Q: The target is the plasmid maintenance system killer protein from an unclassified Aureimonas, possibly just one domain of it. Its sequence is: MDIASIRHKALQDFAQTGRSKGLPGNLVGRLRNMLAYLNAIVTTEELKLPPNFGAHQLGGDRAGIWSLTLTKNWRMTFCINEALEIEDLDLEDYH
The binder is a nanobody, numbered straight along the chain shown rather than by an antibody scheme. The starting design is: QVQLVESGGGLVQPGRSLRLSCAASGYYLMFLRLAWYRQAPGKQRELVASINAGGRTEYADSVKGRFTISRDNGKNTVYLQMNSLKPEDTAVYYCNVGRTDYWGQGTQVTVSS

This is the structural model for those sequences.
Amino acid sequence: MDIASIRHKALQDFAQTGRSKGLPGNLVGRLRNMLAYLNAIVTTEELKLPPNFGAHQLGGDRAGIWSLTLTKNWRMTFCINEALEIEDLDLEDYH
Amino acid sequence: QVQLVESGGGLVQPGRSLRLSCAASGYYLMFLRLAWYRQAPGKQRELVASINAGGRTEYADSVKGRFTISRDNGKNTVYLQMNSLKPEDTAVYYCNVGRTDYWGQGTQVTVSS
């Protein structure tokens, strides 16, 4: 599934160059694996196949936004458009 | 520091083949969509071919079946194999990485008898 845009600047740099400056060091390995998975899938249903991703859509004012679990304190969030592209990929701190 | 360098263009007769290369220094291609665009004189830049990080390809209708995009992530390189070239394929060809607005100098392809 194509990643059309990334909101988080350090994550954008990581996706483009492999440099991890500005990312929590304990997230880098899981981010690499999660980005590789997102790029490889072709359907939205595949988001839920890895049991440890905790993939679900948010509700309320954020309805339709997807959330994947990086750690108990960090989430990866994004939208999926009508062309099945990932948009507004972001890292969120859930402390 | 990132840099895109296109090469492999030239003057060829109709029906011949060329292979374009793009060296993408400073990029980590594994997560990136790669594409070739072209621009003929007096025309807008148009998408020719794309390949996503998972290996899925897309082609403009005018080149489908004649052109092949490929990638070598280990060499930080994207390729365009252009077979059965036509005069209408005459343009400057540009590679693009990650849907960015960053462009190299391009490589000129001229198809003429």
How does it sit on the target?

A: The model can't place it with any confidence, so none of its contacts can be named. Everything here, poses and outcomes alike, is computed; nothing was measured at the bench, and whether any of these designs binds is unknown. The first substitutions fall in CDR1, the loop around residues 27 to 34.

Q: Take p.Tyr27Glu + p.Phe31Ser first. Two CDR1 aromatics give way to an acid and a small polar residue, with no dependable contacts known for either. What happens?

A: This mutant ranks worse than the starting design, which remains the best design so far. There is still no trustworthy placement, so contacts can't explain the drop. Losing two large aromatic surfaces is a possible reason.

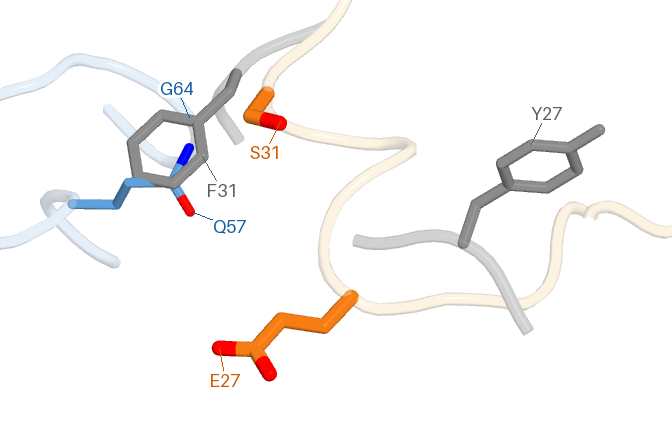
Close-up of p.Tyr27Glu + p.Phe31Ser, old side chains gray and new ones orange, with the target's Gln57 and Gly64 in blue. The close-ups each come from a single predicted structure, whose polar contacts are dashed; only those that persist from model to model count as bonds in the text.

Q: What about p.Phe31Tyr alone? It keeps the ring and adds a hydroxyl, and the old residue's contacts are again unknown.

A: It ranks lower than the starting design and isn't kept. The pose stays uncertain, so the contacts offer no explanation. All that can be said is that the added hydroxyl is not predicted to help here.

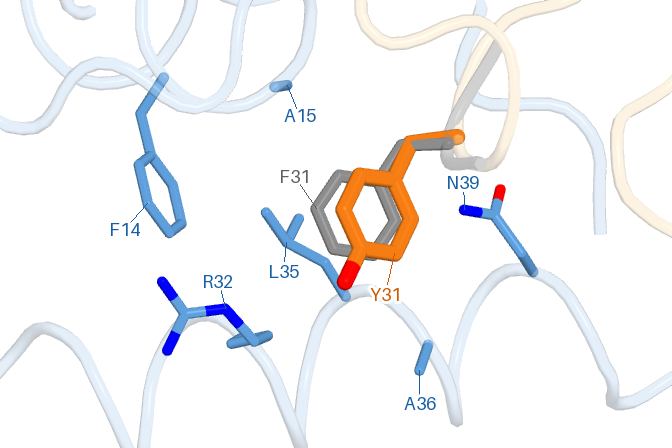
Close-up of p.Phe31Tyr, with the target's Phe14, Ala15, Arg32, Leu35, Ala36 and Asn39.

Q: Next, p.Tyr28Asn + p.Leu32Phe: one CDR1 aromatic becomes a small amide, and a nearby leucine becomes aromatic. Neither old residue has a reliable contact. How does the pair do?

A: The pair is predicted to be harmful, and the starting design stays in front. With no settled pose before or after, the result can't be traced to either substitution.

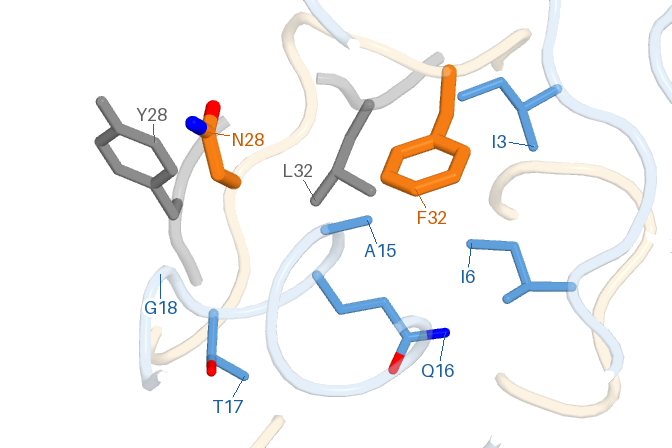
Close-up of p.Tyr28Asn + p.Leu32Phe, with the target's Ile3, Ile6, Ala15, Gln16, Thr17 and Gly18.

Q: Now p.Tyr28Asn + p.Met30Glu, again on the starting design. The same asparagine comes with an acid in place of a greasy methionine, and the old contacts are still unknown. Where does it rank?

A: Far better, and both substitutions are carried forward. The model now has a confident pose. Asn28 lies against the target's Thr17 and Gly18, and its backbone hydrogen-bonds with the backbone of Gln16. Glu30 forms a salt bridge with the target's Arg32. That pairing of opposite charges probably helps, though the two substitutions were not separated.

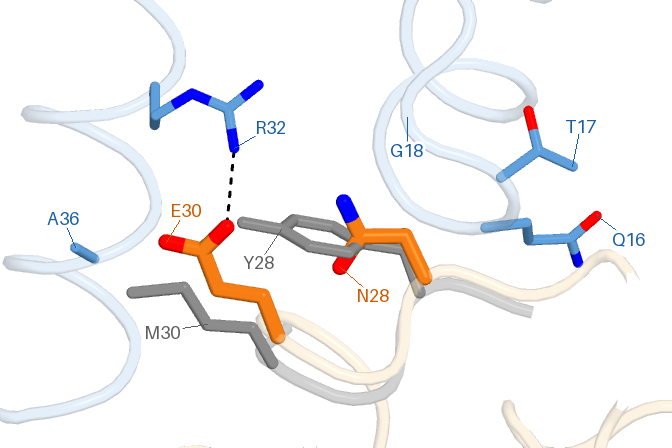
Close-up of p.Tyr28Asn + p.Met30Glu, with the target's Gln16, Thr17, Gly18, Arg32 and Ala36.

Q: On that design, consider p.Leu32Phe + p.Ala53Gly + p.Gly98Met. Leu32 rests on the target's Gln16, Ala53 in CDR2 touches Asn39, and Gly98 in CDR3 has no lasting contact. What do the three do together?

A: The mutant ranks better, and all three are kept. Phe32 now covers the target's Ala15 as well as Gln16, Gly53 only grazes Asn39, and Met98 still contacts nothing steadily. Around them, Tyr27 meets Gln16, Arg33 lies along Asp2, and Phe31 gives up Ala36 but gains a hydrogen bond from its backbone to Asn39. The broader aromatic surface at 32 may contribute, but the credit can't be divided.

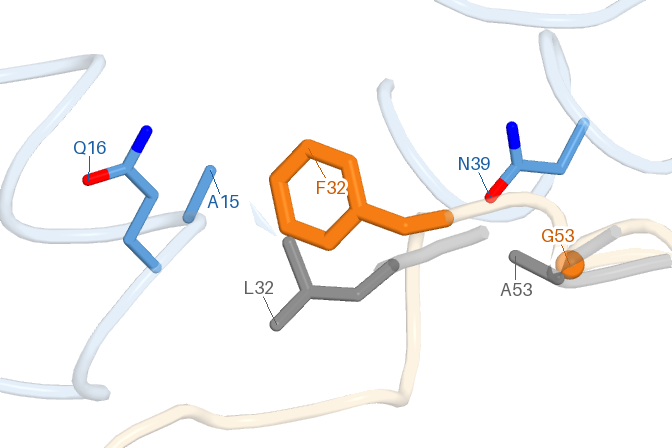
Close-up of p.Leu32Phe + p.Ala53Gly, with the target's Ala15, Gln16 and Asn39.

Q: Then p.Glu30Thr + p.Gly54Leu. Glu30 holds the salt bridge to the target's Arg32, while Gly54 in CDR2 lightly touches Asn39 and Ala40. What is the prediction?

A: Far worse, so the best design so far is unchanged. The confident pose disappears. Threonine has no charge to offer Arg32, which probably hurts, but the bulkier Leu54 could share the blame.

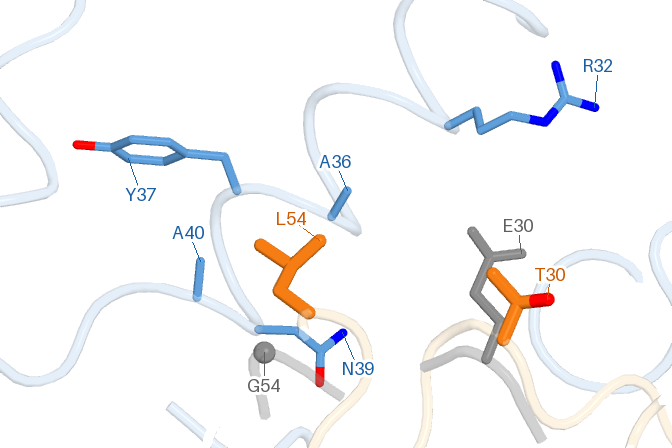
Close-up of p.Glu30Thr + p.Gly54Leu, with the target's Arg32, Ala36, Tyr37, Asn39 and Ala40.

Q: And p.Phe32Leu + p.Gly53Leu? Phe32 covers the target's Ala15 and Gln16, and Gly53 just brushes Asn39.

A: This mutant ranks far lower and is dropped, its placement no longer reliable. Leucine at 32 was present in an earlier design that did have a confident pose, so the bulk of Leu53 is a reasonable suspect, though not an isolated one.

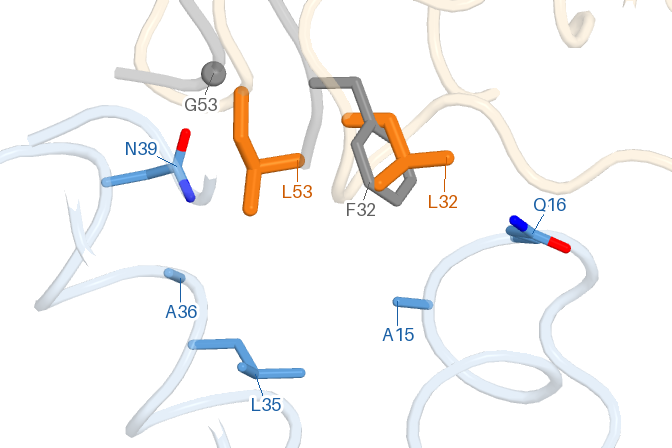
Close-up of p.Phe32Leu + p.Gly53Leu, with the target's Ala15, Gln16, Leu35, Ala36 and Asn39.

Q: Next is p.Gly53Asn + p.Arg99Pro. Gly53 is as before; Arg99 in CDR3 lies against the target's Ala4 and forms a salt bridge with Glu85. How does it fare?

A: It is predicted to be strongly harmful, and the earlier design stands. No dependable pose survives. Proline carries no charge to pair with Glu85, a likely part of the loss, but Asn53 changed at the same time.

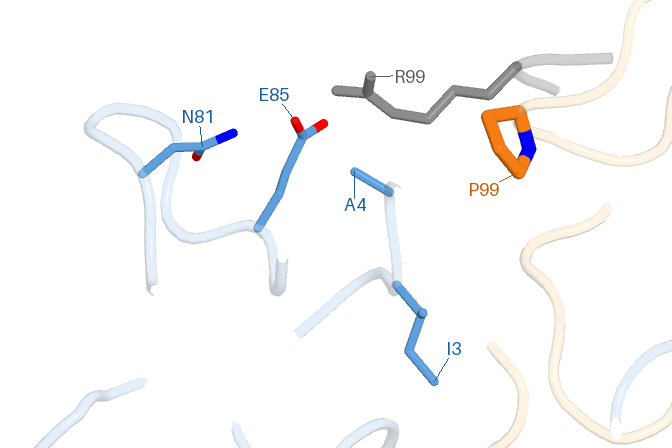
Close-up of p.Arg99Pro, with the target's Ile3, Ala4, Asn81 and Glu85.

Q: Consider p.Leu34Val alone, a slight trimming at the end of CDR1. Leu34 has no steady contact with the target. Does it matter?

A: It ranks better and is carried forward. Val34 doesn't touch the target either; the one new contact is Phe32 reaching the target's Ile6. An indirect effect on the loop is possible, but the contacts don't show how it would work.

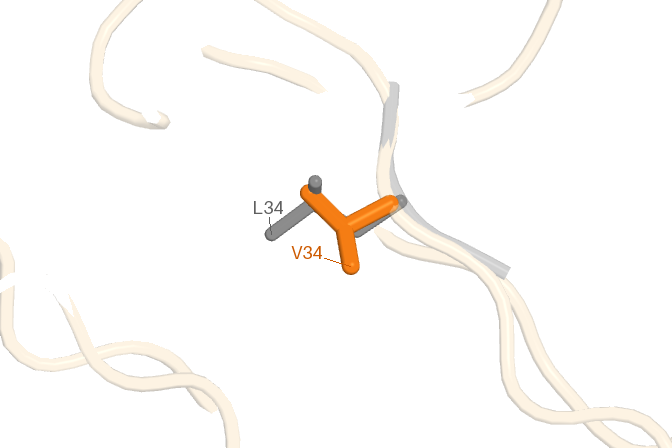
Close-up of p.Leu34Val, with no target residue close enough to be drawn.

Q: What of p.Asn28Arg + p.Glu30Trp + p.Arg33Lys? Asn28 sits on the target's Thr17 and shares a backbone hydrogen bond with Gln16, Glu30 pairs with Arg32, and Arg33 both lies against Asp2 and forms a salt bridge with it.

A: The trio ranks worse and is not kept. Arg28 keeps those contacts and adds a side-chain hydrogen bond to the backbone of Phe14, but it puts a positive charge near the target's Arg32. Trp30 loses the salt bridge and only skims Asn39. Lys33 keeps its salt bridge with Asp2 but not the wider contact. Elsewhere, Asn52 loses its bond to Asn39's backbone and Arg56 its contact with Val42. More positive charge and less negative charge near Arg32 is a plausible reason.

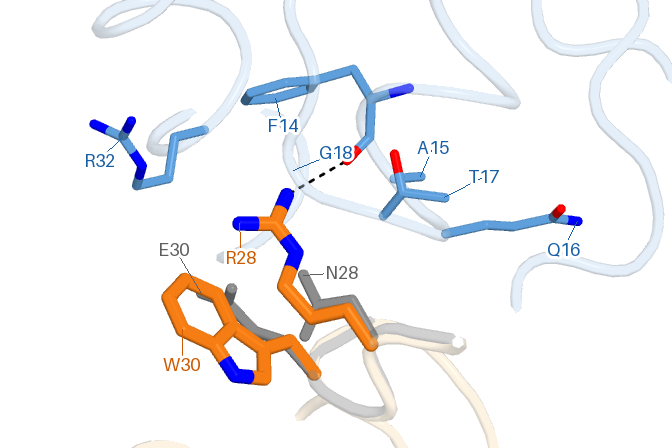
Close-up of p.Asn28Arg + p.Glu30Trp, with the target's Phe14, Ala15, Gln16, Thr17, Gly18 and Arg32.

Q: Now p.Asn28Gly + p.Asn52Ser. Asn28 has the contacts just described, and Asn52 in CDR2 hydrogen-bonds through its side chain to Asp2 and to the backbone of Asn39. Is shrinking both tolerated?

A: Not according to the prediction: the mutant ranks lower, and the best design so far holds. Gly28 keeps the backbone bond to Gln16 but leaves Thr17. Ser52 makes only slight contact with Asp2, and Phe32 loses Ile6. The shorter side chains probably reach less of the target.

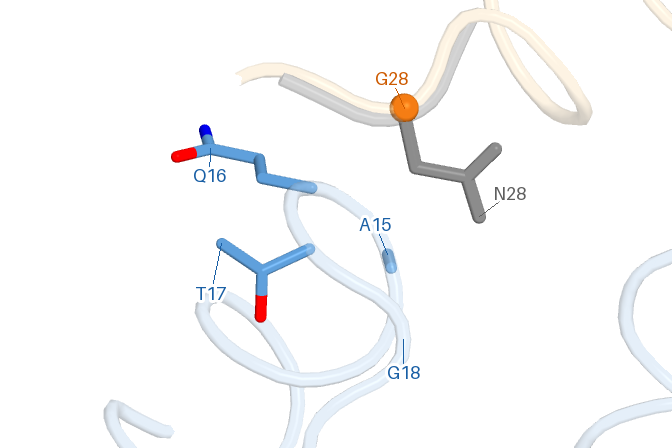
Close-up of p.Asn28Gly, with the target's Ala15, Gln16, Thr17 and Gly18.

Q: Try p.Phe31Ile + p.Gly54Ile. Phe31 lies against the target's Ala15, Arg32 and Leu35, with a backbone hydrogen bond to Asn39; Gly54 lightly touches Asn39 and Ala40. What follows?

A: A far worse ranking, and neither substitution is retained. The confident pose is gone. Isoleucine is greasy but lacks the flat ring of phenylalanine, which may matter at 31; added bulk at 54 may matter too.

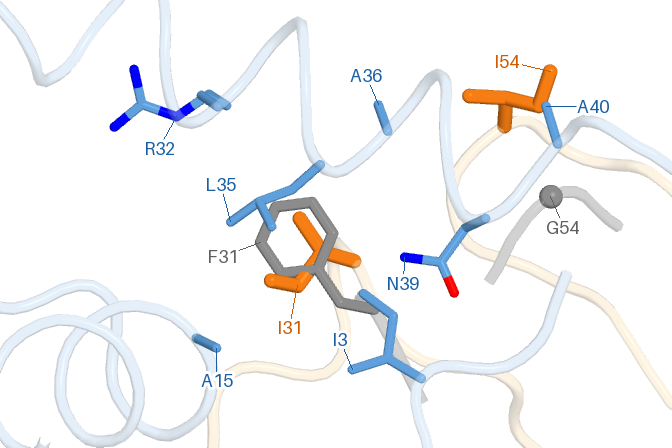
Close-up of p.Phe31Ile + p.Gly54Ile, with the target's Ile3, Ala15, Arg32, Leu35, Ala36, Asn39 and Ala40.

Q: How about p.Arg33Gln + p.Arg56Asp? Arg33 pairs with the target's Asp2. Arg56 in CDR2 rests on Val42 and hydrogen-bonds through its side chain to the backbone of Ile41.

A: The prediction is heavily against it, and the design before it stays best. No reliable pose remains. Glutamine can't form a salt bridge with Asp2, a probable cost, while the effect of reversing the charge at 56 can't be told apart from it.

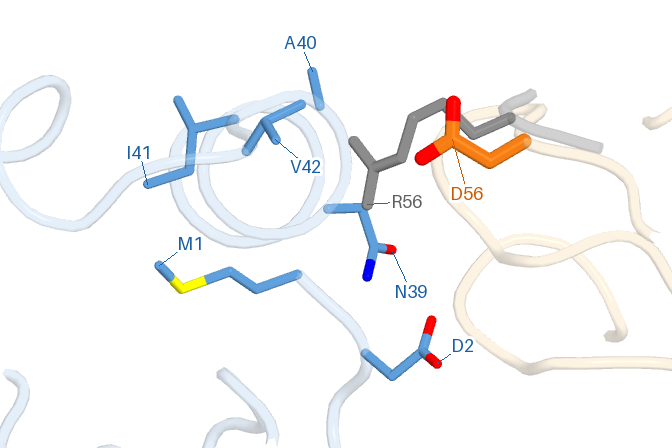
Close-up of p.Arg56Asp, with the target's Met1, Asp2, Asn39, Ala40, Ile41 and Val42.

Q: And p.Glu30Phe + p.Arg33Glu, which touches both salt bridges, Glu30 with the target's Arg32 and Arg33 with its Asp2?

A: It ranks far worse and is discarded, again without a dependable placement. Phe30 is uncharged, and Glu33 would set an acid near the acidic Asp2, so loss of charge pairing is the likely reason.

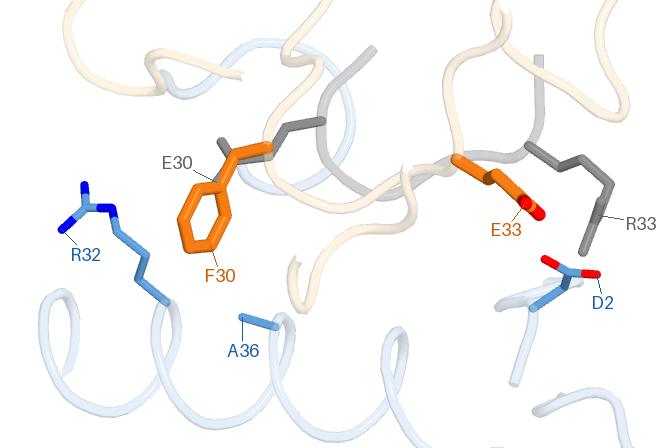
Close-up of p.Glu30Phe + p.Arg33Glu, with the target's Asp2, Arg32 and Ala36.

Q: Then p.Phe31Gln + p.Asn52Tyr + p.Arg99Val. Phe31 lies on the target's helices, Asn52 bonds to Asp2 and Asn39, and Arg99 pairs with Glu85. What is the outcome?

A: This mutant falls far below the best design so far, which is unchanged. The pose is lost, and with it every contact that could be compared. Gln31 gives up an aromatic surface and Val99 a charge; either could contribute, as could Tyr52.

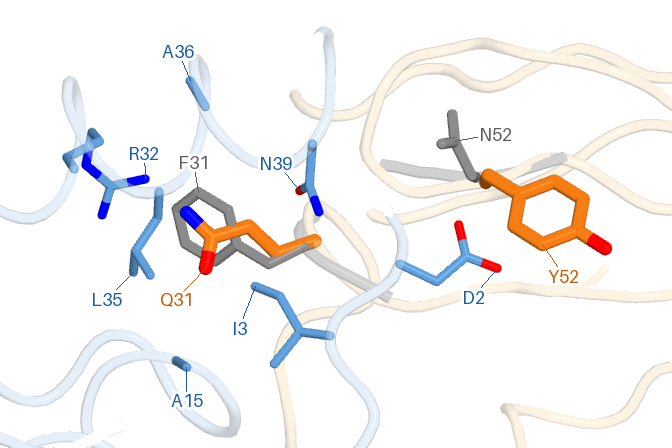
Close-up of p.Phe31Gln + p.Asn52Tyr, the variant laid onto the earlier design's pose, with the target's Asp2, Ile3, Ala15, Arg32, Leu35, Ala36 and Asn39.

Q: Next, p.Asn28Met + p.Phe32Trp. Asn28 touches the target's Thr17 and bonds with Gln16 through its backbone; Phe32 lies against Ile6, Ala15 and Gln16. What does the larger pair do?

A: It ranks higher, and both substitutions are carried forward. Met28 keeps the backbone bond and covers Ala15, Thr17 and Gly18. Trp32 keeps its predecessor's contacts, adds Ile3, and hydrogen-bonds through its side chain to the backbone of Ala15. More nonpolar surface against this mostly greasy patch is the likely reason, with the shares unresolved.

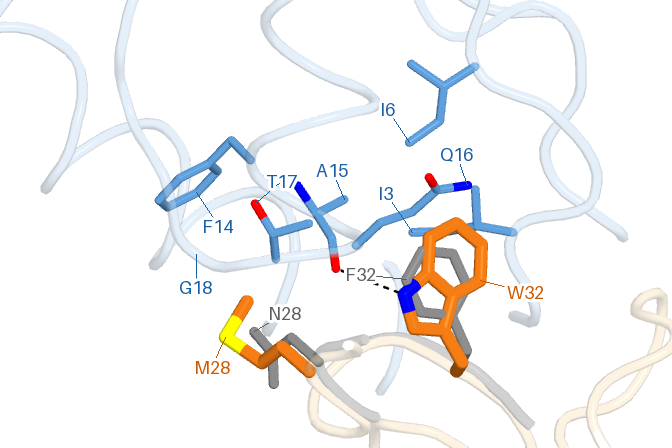
Close-up of p.Asn28Met + p.Phe32Trp, with the target's Ile3, Ile6, Phe14, Ala15, Gln16, Thr17 and Gly18.

Q: On that design, what about p.Phe31Leu + p.Asn52Leu? Phe31 still meets Ala15, Arg32 and Leu35, and Asn52 still bonds to Asp2 and the backbone of Asn39.

A: It is predicted to be very harmful, so Phe31 and Asn52 stay. The placement becomes unreliable. Leu52 can't make the side-chain hydrogen bonds of asparagine, a probable factor alongside the lost ring at 31.

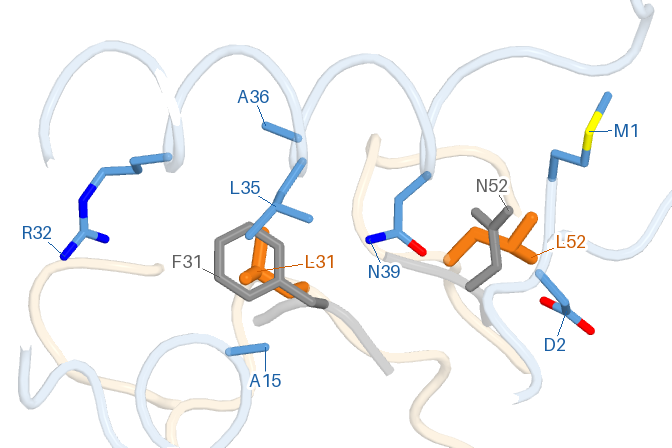
Close-up of p.Phe31Leu + p.Asn52Leu, with the target's Met1, Asp2, Ala15, Arg32, Leu35, Ala36 and Asn39.

Q: Consider p.Glu30Asp + p.Arg33Phe. The first keeps the negative charge that pairs with the target's Arg32, on a shorter side chain; the second replaces the arginine paired with Asp2.

A: The mutant ranks far lower and the best design so far stands, with no confident pose left. Phe33 can't pair with Asp2, which probably costs something. Whether aspartate would serve at 30 by itself is left open.

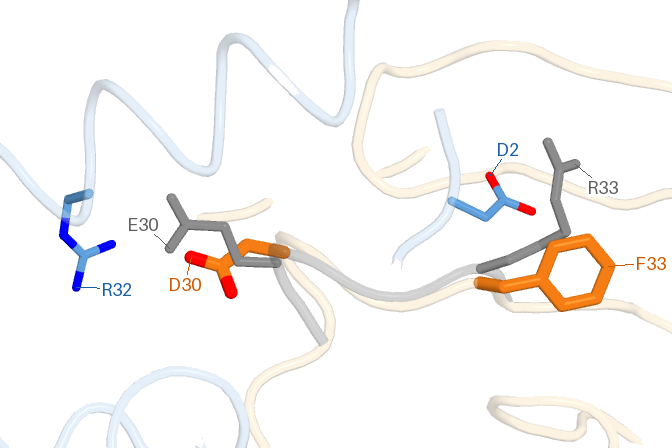
Close-up of p.Glu30Asp + p.Arg33Phe, the variant laid onto the earlier design's pose, with the target's Asp2 and Arg32.

Q: And p.Phe31Tyr + p.Trp32Arg + p.Arg56Leu? Phe31 and Trp32 have the contacts already given, and Arg56 rests on the target's Val42.

A: Far worse, and none of the three is kept, although this time a pose can be read. Tyr31 still meets Ala15 and Leu35 but loses Arg32 and the backbone bond to Asn39. The binder's new Arg32 holds no steady contact, Leu56 stays on Val42, and Met28 gains Gln16. Glu30 also loses its salt bridge. Swapping a broad aromatic for a charged side chain at 32 is a likely cause, though not an isolated one.

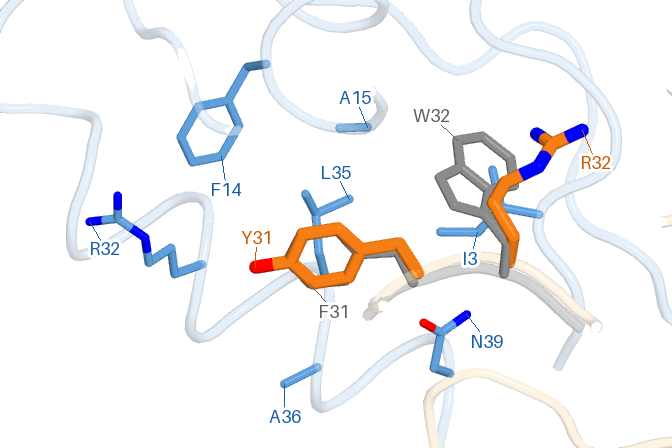
Close-up of p.Phe31Tyr + p.Trp32Arg, with the target's Ile3, Phe14, Ala15, Arg32, Leu35, Ala36 and Asn39.

Q: Which design ends up best overall, and what sets it apart from the start?

A: The best is the one carrying Met28, Glu30, Trp32, Val34, Gly53 and Met98. It ranks far better than the starting design and has a confident predicted pose. Its sequence is: QVQLVESGGGLVQPGRSLRLSCAASGYMLEFWRVAWYRQAPGKQRELVASINGGGRTEYADSVKGRFTISRDNGKNTVYLQMNSLKPEDTAVYYCNVMRTDYWGQGTQVTVSS

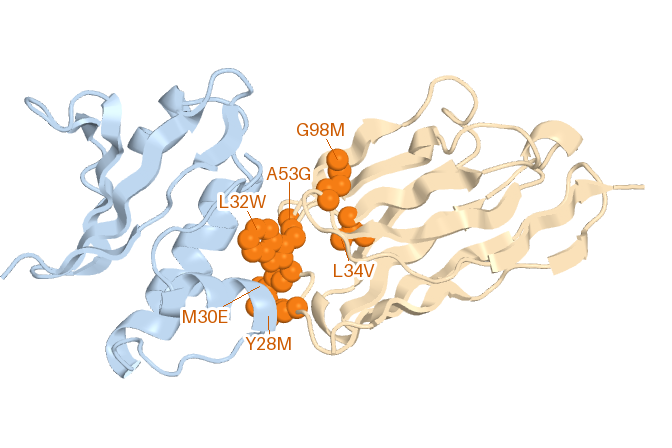
The whole final complex, target pale blue and binder pale orange, with the side chains that differ from the start as orange spheres.

Q: So what does this target want from a binder?

A: The predictions favor a CDR1 that does most of the work. Position 32 wants a broad aromatic, with tryptophan in the best design, over the target's Ile3, Ile6, Ala15 and Gln16. Position 31 wants phenylalanine: every replacement tried, tyrosine included, ranks lower, though only tyrosine was tested alone. Position 28 does well with methionine; glycine and arginine came in lower-ranked mutants.

Charge matters on both sides of that patch. Glu30 suits the target's Arg32, Arg33 suits Asp2, and Arg99 in CDR3 suits Glu85. Mutants that changed these residues all rank lower, always with other substitutions present. In CDR2, Asn52 is favored for its hydrogen bonds to Asp2 and Asn39, and Arg56 for its place beside Val42, with the same caution.

The predictions advise against removing or reversing those charges, putting a charged side chain at 32, or adding bulk at glycines 53 and 54, though the evidence on the glycines is confounded. Val34 helps without touching the target, a reminder that contacts don't explain everything.